# Substitutions in an antibody Fv against a family 13 glycoside hydrolase

The target is a glycoside hydrolase family 13 protein from Verrucomicrobiota, possibly one domain of it: MTIPTHNSLVAPGARLEAKTTIKPVNFLCVVSKATSVSLVGDFNGWDTQSHPMRRHHDGSWQLAVPLRPGAQLYQFHVDGEPVNDPRAQGLARNCFGDKVSLIFVG

The starting Fv, numbered sequentially along its heavy (H:) and light (L:) chains, is: VH: DVQLQESGPSLVKPSQTLSLTCSVTGDSDDDSFWSWIRKFPGNRLEYMGFVEGKEYTEYNPSLKSRISITRDTSKNQYYLDLNSVTTEDTATYYCANLARNYWGQGTLVTVSA VL: DIVLTQSPATLSVTPGNSVSLSCRASQSIFSSVHWYQQKSHESPRLLIKYANILLSGIPSRFSGSGSGTDFTLSINSVETEDFGMYFCQQVIQSPLTFGGGTKLEIK

Predicted starting complex, target first:
């Protein structure tokens, strides 16, 4: 499924209202045999270091991130490899044109 | 296996429109970013913009009033039109799909009276 | 627009020695920088994505590091085929912008 193609934007007037309504979003990554997983996206400039996910006893990797409402682009980096979330609501292209995972934060 | 090939004139007079074609052979993806990038004498690179699908475009704001990127999906080609050129538009023009790391070989366009 | 400043403009090196090429951003771009090589009469070749992810098929003597505003491309034991231009590119926001390049040449 292909969704509109890049993260381009909140309306200026909605900016003040949207910023006061950030919401915790729970990310879940289930992979076999990983030693590290990090979450990357527009919200952290695709930085592999700032959002390490926590491994839980059931083998899943989880992280809650406060995000603004609207379309949010992201990926997991599993032991250094970029991986789309198979549970993502869709795919979209970032500004470089890579297909990445999409979630709508309501 | 995908190949991109630029074609068009190598010499354009000032005030004219520079028009180039990128021919894409092999597997293509209609929802990909089909881009133009240019390299000036002195090795400065400029991302010019892209077309996606049949008609969605985004352009570098520095070129917005002069640039048009269009695509003919039946021919697997996309095009650059740059209006009102000056000698400062002299550059090597590349068509590219950055996310798939596909680049044409580049074509030098000289703008000269 | 985000300005990327590469230094040095030209770097002369004897094959076998190691080098580091600098790219500095006018504002934080976190890790959103890609690196390209361009040899004479060739199109650019993507080497590294997101500061430190080496693409498949690129020799392991290439590596990238940095975050925020300061980024480095390193070549361990330069080989003769490595000479050419190197460009960084920020990919955090439109319009995408490139650094001015570093020419790597034989000493």
């Amino acid at each position: 499924m292909t969704i509109p193609t890049h993260n381009s934007l909140v309306a200026p007037g909605a900016r003040l209202e949207a910023k006061t309504t950030i919401k915790p979003v729970n990310f879940l990554c289930v992979v076999s045999k990983a030693t590290s997983v990090s979450l990357v996206g527009d919200f952290n400039g695709w930085d592999t270091q700032s959002h390490p996910m926590r491994r839980h006893h059931d083998g899943s990797w989880q992280l809650a991130v406060p995000l603004r409402p609207g379309a949010q682009l992201y990926q997991f980096h599993v032991d250094g490899e970029p991986v789309n979330d198979p549970r993502a609501q869709g795919l979209a292209r970032n500004c470089f044109g890579d297909k990445v995972s999409l979630i709508f934060v309501g | 296996d995908v190949q991109l090939q630029e074609s068009g004139p190598s010499l354009v007079k000032p005030s004219q429109t520079l028009s180039l074609t990128c021919s894409v052979t092999g597997d293509s993806d209609d929802d990909s970013f089909w881009s133009w990038i240019r390299k000036f004498p002195g090795n400065r690179l400029e991302y010019m913009g892209f077309v996606e699908g049949k008609e969605y475009t985004e352009y570098n704001p520095s070129l917005k009033s002069r640039i048009s990127i269009t695509r003919d999906t039946s021919k697997n080609q996309y095009y650059l039109d740059l209006n009102s050129v000056t000698t400062e538009d002299t550059a090597t023009y590349y068509c590219a799909n950055l996310a798939r790391n596909y680049w044409g070989q580049g074509t030098l366009v000289t703008v000269s009276a | 627009d985000i300005v990327l400043t590469q230094s040095p403009a030209t770097l002369s090196v004897t094959p076998g020695n190691s080098v580091s090429l600098s790219c500095r951003a006018s504002q934080s771009i976190f890790s959103s920088v890609h690196w390209y090589q361009q040899k004479s009469h060739e199109s650019p070749r993507l080497l590294i994505k997101y500061a430190n992810i080496l693409l498949s098929g690129i020799p392991s003597r290439f590596s990238g590091s940095g975050s925020g505003t300061d980024f480095t491309l390193s070549i361990n034991s330069v080989e003769t085929e490595d000479f050419g231009m190197y460009f960084c590119q920020q990919v955090i926001q439109s319009p995408l912008t490139f650094g001015g390049g570093t020419k790597l040449e034989i000493k």

Every structure and binding effect described here is a computed prediction rather than a measurement.

Step 1. Would F to I at position L:30, V to I at L:91 and I to S at L:92 change how the starting Fv binds? Yes, predicted binding is far weaker. Originally L:F30 lies against target N44 and G45, L:V91 meets target F96, and L:I92 grazes G45 and C95. The variant has no reliable placement on the target, so its contacts cannot be read. The starting design remains the incumbent.

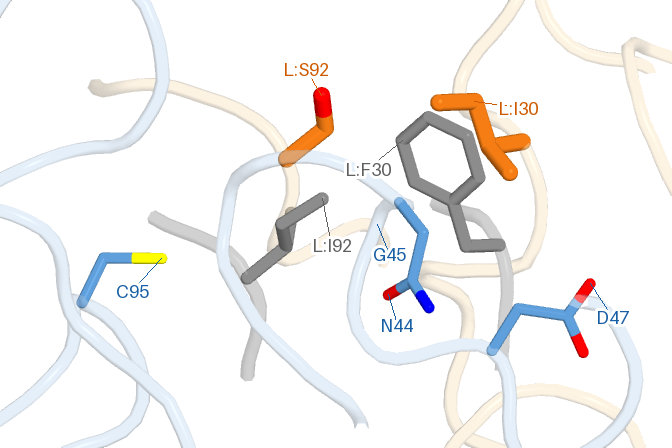
Isoleucine at L:30 and serine at L:92 near target N44, G45, D47 and C95, with old side chains gray, new ones orange and target residues blue. These views use one predicted model apiece and draw its polar contacts as dashes; the text counts only contacts that most of the models share.

Step 2. With E to S at position H:52, I to S at L:29 and Y to S at L:50, is the complex more or less stable? Far less stable, by prediction, with no trustworthy pose. H:E52 and L:I29 only brush the target, but L:Y50 rests on target W46 and hydrogen bonds to N94. Serine has neither its ring nor its reach, a plausible cost.

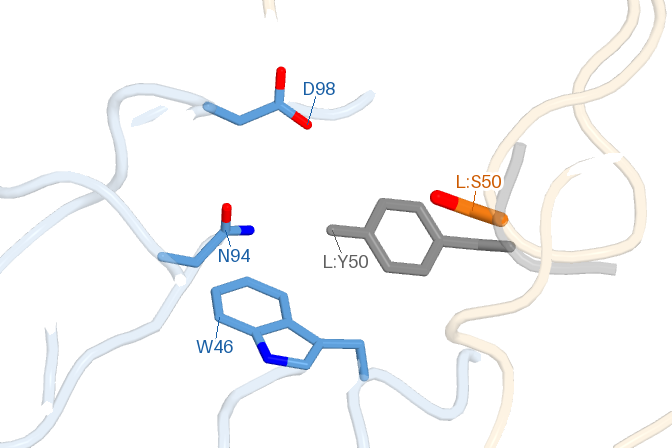
Serine at L:50, overlaid on the earlier pose, with target W46, N94 and D98.

Step 3. What do F to P at position H:33, F to Y at H:50 and L to M at L:96 do to the interaction? They greatly loosen it in the model, leaving the placement uncertain. H:F33 covers target H6, R93, F96 and G97, H:F50 skims H6, and L:L96 contacts C95 and F96. Proline is short and constrains the backbone, which may matter at so central a position.

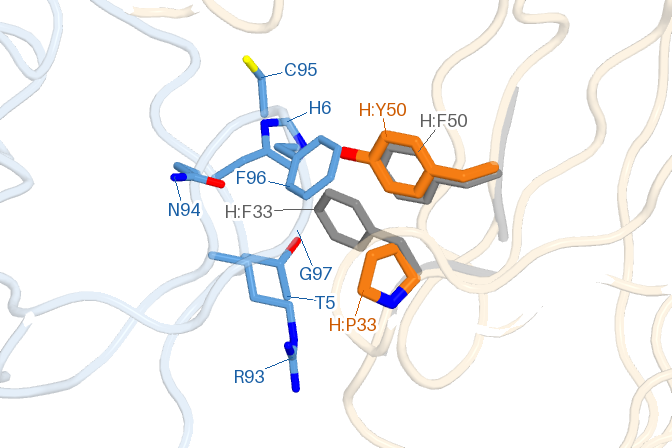
Proline at H:33 and tyrosine at H:50, overlaid on the earlier pose, with target H6 and R93 to G97.

Step 4. Where does a variant with D to F at position H:29, S to D at H:32 and I to L at L:29 land relative to the incumbent? Far below it in predicted binding, without a dependable pose. H:D29 forms a salt bridge with target R93, which phenylalanine cannot do. The other two positions are peripheral, though their share of the loss is unknown.

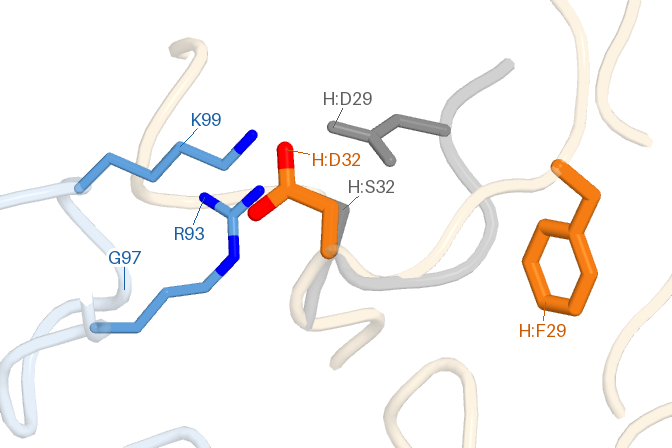
Phenylalanine at H:29 and aspartate at H:32, overlaid on the earlier pose, with target R93, G97 and K99.

Step 5. Would E to K at position H:58, A to V at H:99 and R to K at H:100 alter binding? Yes, it is predicted to be much weaker, and no convincing pose emerges. In the incumbent, H:E58 touches target H6, H:A99 sits against G97 and D98, and H:R100 has no lasting contact. Branched valine may need more room than alanine's site offers.

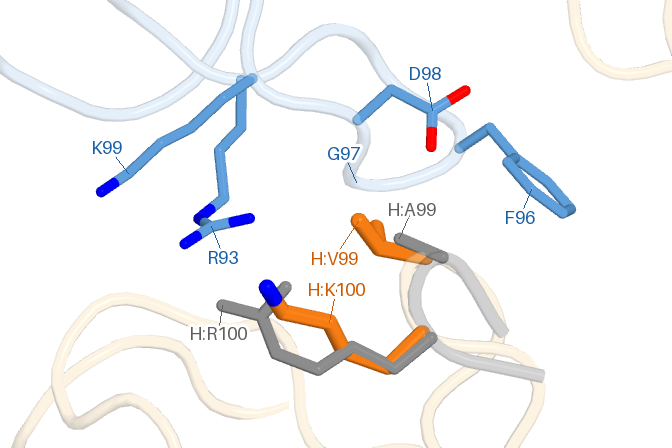
Valine at H:99 and lysine at H:100, overlaid on the earlier pose, with target R93 and F96 to K99.

Step 6. If Y to N at position H:56, L to I at H:98 and L to I at L:96 go in, is the complex more or less stable? The modelled complex is much less stable and its geometry unresolved. H:Y56 leans on target H6, and both leucines contact F96. Isoleucine is similarly hydrophobic but branches nearer the backbone, so the fit around that ring may depend on shape.

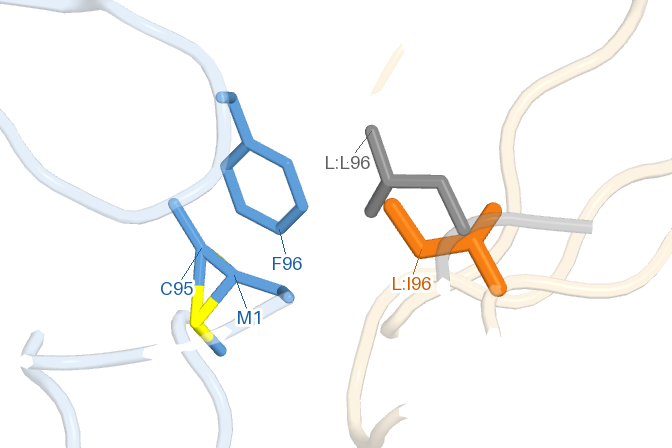
Isoleucine at L:96 with target M1, C95 and F96.

Step 7. What happens to the interaction with F to R at position H:33, S to A at L:31 and V to S at L:91? It is predicted to tighten, and this variant becomes the incumbent. H:R33 keeps contact with target R93 and G97, gives up H6 and F96, and hydrogen bonds to the backbone of N94 and C95. Arginine's long reach and hydrogen bond donors suit exposed carbonyls. L:A31 still touches D47 but loses serine's hydrogen bond, while L:S91 stays against F96. Elsewhere, L:K49 and L:Y50 gain contact with F96, L:L96 loses it, and L:Y50 adds a hydrogen bond to D98. The new hydrogen bonds may explain the gain, but no substitution is tested alone.

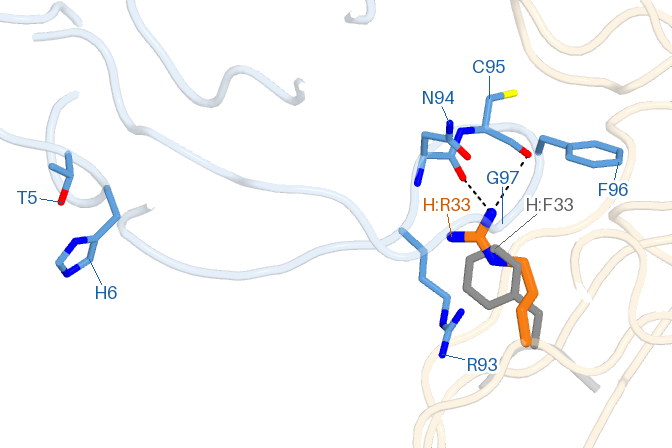
Arginine replacing phenylalanine at H:33, with target H6 and R93 to G97.

Step 8. Where do S to W at position H:32, A to K at H:99 and F to A at L:30 put the design? Far below the incumbent in predicted binding, and in a different pose. H:W32 and H:K99 make no steady contact, whereas the old residues lay by target R93 and by G97 and D98, respectively. L:30 leaves N44 and G45 and only grazes N26 and Q62. The two enlarged side chains may not fit the original site.

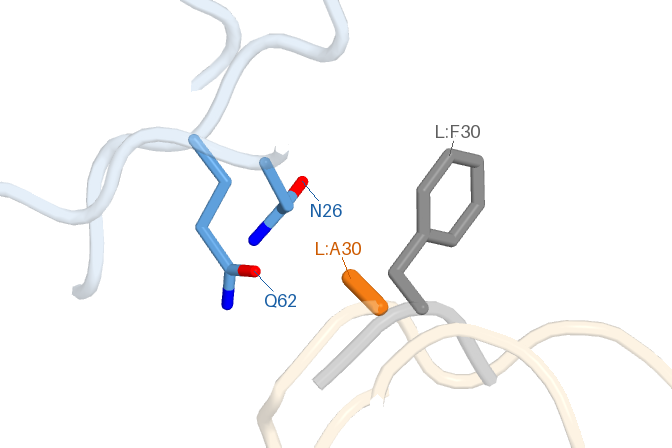
Alanine at L:30 with target N26 and Q62, the old binder overlaid on the new pose.

Step 9. Would S to T at position L:32, Y to R at L:50 and N to G at L:52 make any difference to binding? Yes, computed binding is far weaker, with no reliable pose. L:S32 hydrogen bonds to the backbone of target G45, where an added methyl could crowd. L:Y50 combines ring contacts to W46 and F96 with hydrogen bonds to N94 and D98, a pairing arginine may not reproduce. L:N52 hardly reaches T48 and Q49.

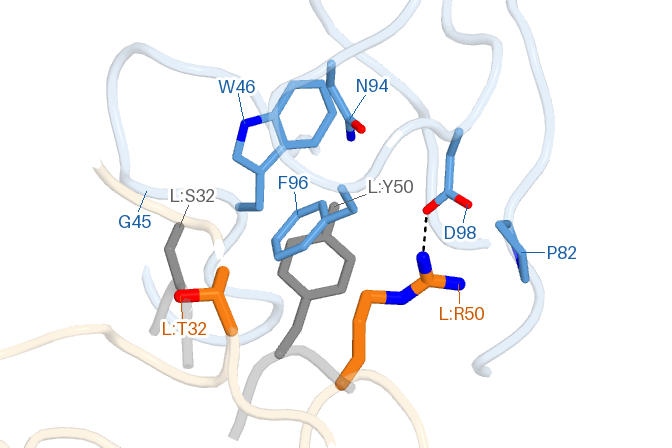
Arginine at L:50 and threonine at L:32, with target G45, W46, N94, F96 and D98.

Step 10. With S to T at position H:28, I to Q at L:53 and S to L at L:94, is the complex more or less stable? More stable, by prediction, so all three are carried forward. H:28 has no steady contact either way, and L:53 stays at the fringe of target T48 and H77. L:L94 now rests against C95, which serine only skimmed. That added hydrophobic contact is a possible source of the gain.

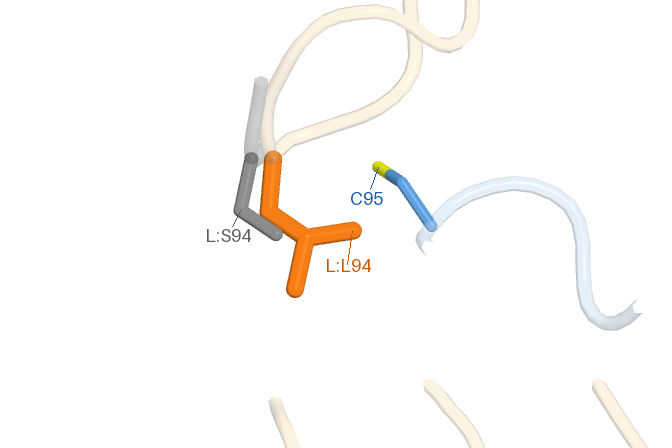
Leucine replacing serine at L:94, beside target C95.

Step 11. What do L to V at position H:98, K to N at L:49 and Y to M at L:50 do to the interaction? They are predicted to loosen it greatly, and the placement becomes uncertain. All three original residues contact target F96. Asparagine also cannot keep the salt bridge from L:K49 to D98, and methionine lacks the hydroxyl with which L:Y50 bonds to N94 and D98.

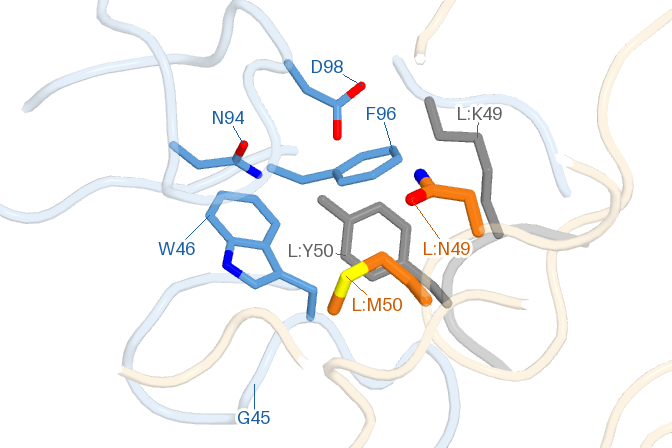
Asparagine at L:49 and methionine at L:50, overlaid on the earlier pose, with target W46, N94, F96 and D98.

Step 12. Where does a variant with D to T at position H:30, E to D at H:55 and F to G at L:30 land? Above the incumbent in predicted binding, and it takes over. Neither heavy chain position holds a steady contact before or after. Glycine gives up most of the phenylalanine's contact with target N44 and G45. Meanwhile H:A99 gains contact with F96 and L:L96 with C95, while L:Y50 loses F96. A small resettling may help, but the contacts do not clearly explain the gain.

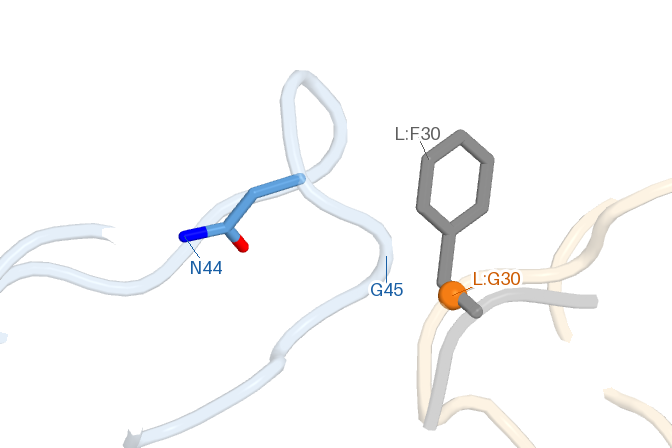
Glycine replacing phenylalanine at L:30, near target N44 and G45.

Step 13. Would R to D at position H:33, I to V at L:29 and L to Q at L:94 change binding? Yes, it is expected to be much weaker, with no credible pose. Aspartate cannot donate the hydrogen bonds that H:R33 makes to the backbone of target N94 and C95. L:I29 only brushes G45, and L:L94 by now touches C95 just lightly, making H:33 the likeliest cause.

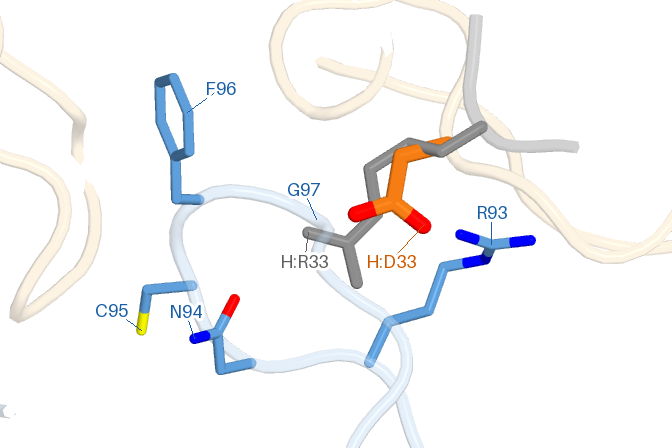
Aspartate at H:33, overlaid on the earlier pose, with target R93 to G97.

Step 14. If H to F at position L:34, K to F at L:49 and Q to V at L:93 go in, is the complex more or less stable? Far less stable in the model, and the pose changes. Both new phenylalanines meet target L28, with L:F49 also touching R87, while L:93 moves from the edge of C95 to that of H57. Their predecessors' contacts with F96 and the salt bridge to D98 are gone, suggesting that hydrophobic bulk cannot replace that polar anchor.

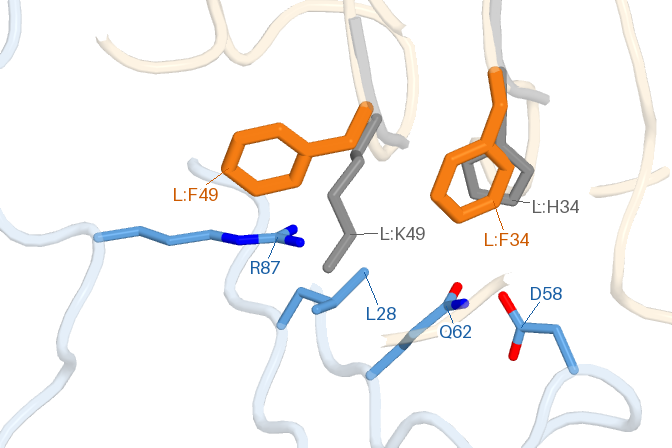
Phenylalanines at L:34 and L:49 with target L28, D58, Q62 and R87, the old binder overlaid on the new pose.

Step 15. How do D to Y at position H:31, R to K at H:33 and S to N at L:32 affect the interaction? The predicted interaction is much looser and no pose is dependable. Tyrosine cannot form the salt bridges of H:D31 with target R93 and K99. Lysine keeps the charge of H:R33 but lacks its broad hydrogen bonding group, and asparagine may overfill the space beside G45.

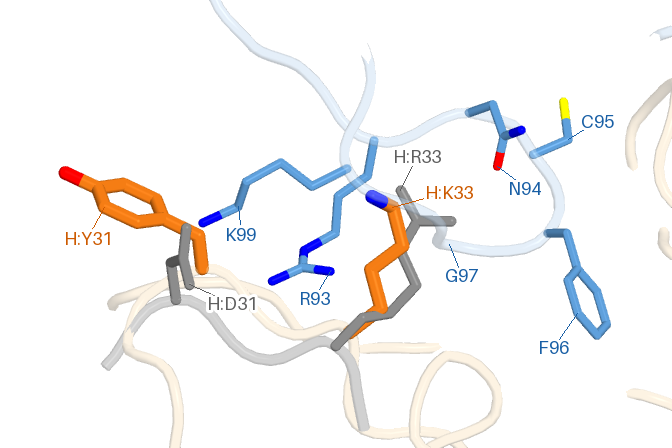
Tyrosine at H:31 and lysine at H:33, overlaid on the earlier pose, with target R93 to G97 and K99.

Step 16. Where do E to S at position H:52, S to L at L:32 and S to H at L:91 leave the design? Far below the incumbent in predicted binding, with its placement unresolved. H:E52 now forms a salt bridge with target R93, which serine cannot retain. Leucine removes the hydroxyl that bonds to G45, and histidine may crowd F96, as isoleucine might have in step 1.

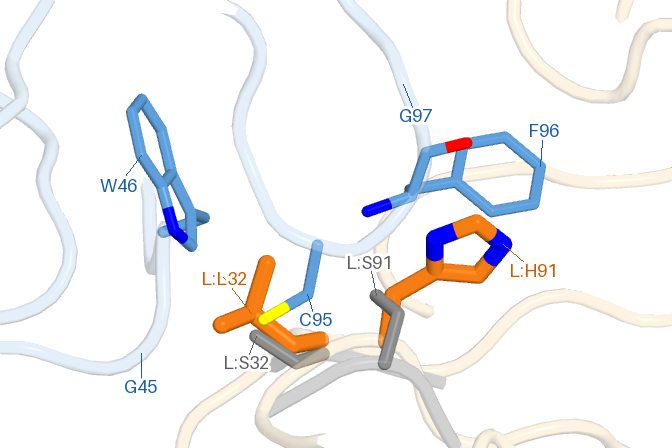
Leucine at L:32 and histidine at L:91, overlaid on the earlier pose, with target G45, W46, C95 and F96.

Step 17. Would G to N at position L:30, Q to L at L:53 and L to T at L:94 alter binding? Yes, predicted binding is weaker, and the incumbent stays. L:N30 restores contact with target N44 and G45, and L:L53 reaches P82 where glutamine skimmed T48 and H77. L:94 still only grazes C95, and L:L96 loses its contact there. Extra contact at the rim does not appear to offset that loss, though the cause is not isolated.

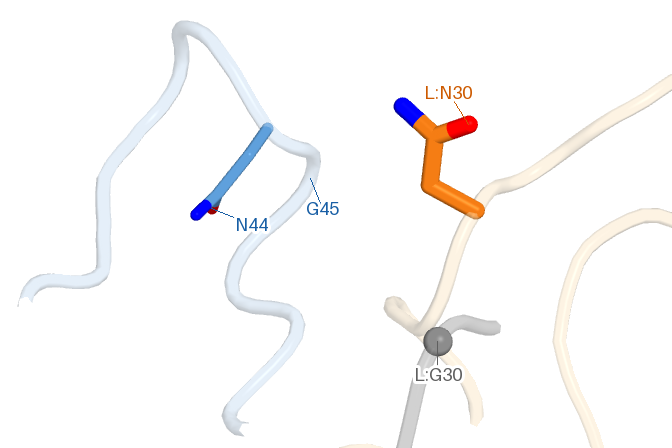
Asparagine replacing glycine at L:30, near target N44 and G45.

The best design overall comes from step 12 and carries the substitutions of steps 7, 10 and 12. It is predicted to bind far better than the starting Fv, with a confidently modelled interface.

Its sequence is: VH: DVQLQESGPSLVKPSQTLSLTCSVTGDTDTDSRWSWIRKFPGNRLEYMGFVEGKDYTEYNPSLKSRISITRDTSKNQYYLDLNSVTTEDTATYYCANLARNYWGQGTLVTVSA VL: DIVLTQSPATLSVTPGNSVSLSCRASQSIGASVHWYQQKSHESPRLLIKYANQLLSGIPSRFSGSGSGTDFTLSINSVETEDFGMYFCQQSIQLPLTFGGGTKLEIK

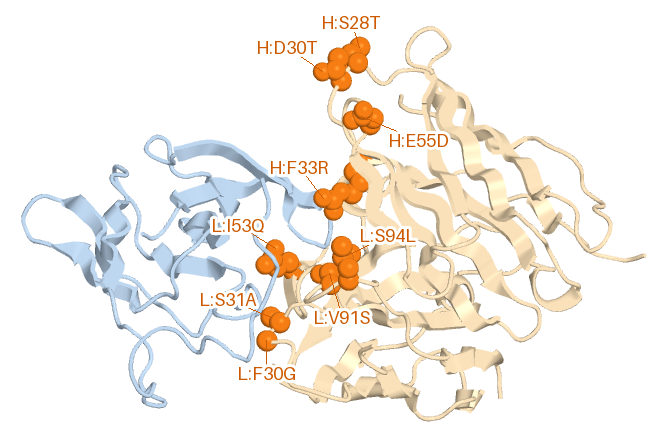
The final complex, with the target pale blue, the binder pale orange and side chains that differ from the start as orange spheres.

What does this target want from a binder? The predictions favor a close fit around its R93 to K99 segment. Acidic side chains at H:29, H:31 and H:52 pair with target R93, and H:D31 also pairs with K99. Arginine at H:33 bonds to the backbone of N94 and C95. Target F96 is enclosed by H:L98, H:A99, L:H34, L:L46, L:K49, L:Q89 and L:S91, with L:L96 against neighboring C95. Target D98 takes a lysine at L:49 and a tyrosine at L:50, which also serves W46 and N94. Along the loop bearing G45 and D47, the favored residues are small: L:G30, L:A31 and the hydrogen bonding L:S32 and L:S67.

The predictions argue against removing those charges, replacing L:Y50, reshaping the leucines at H:98 and L:96, or enlarging H:99, L:32 or L:91. Because every step changes several residues together, these preferences for single positions remain inferences.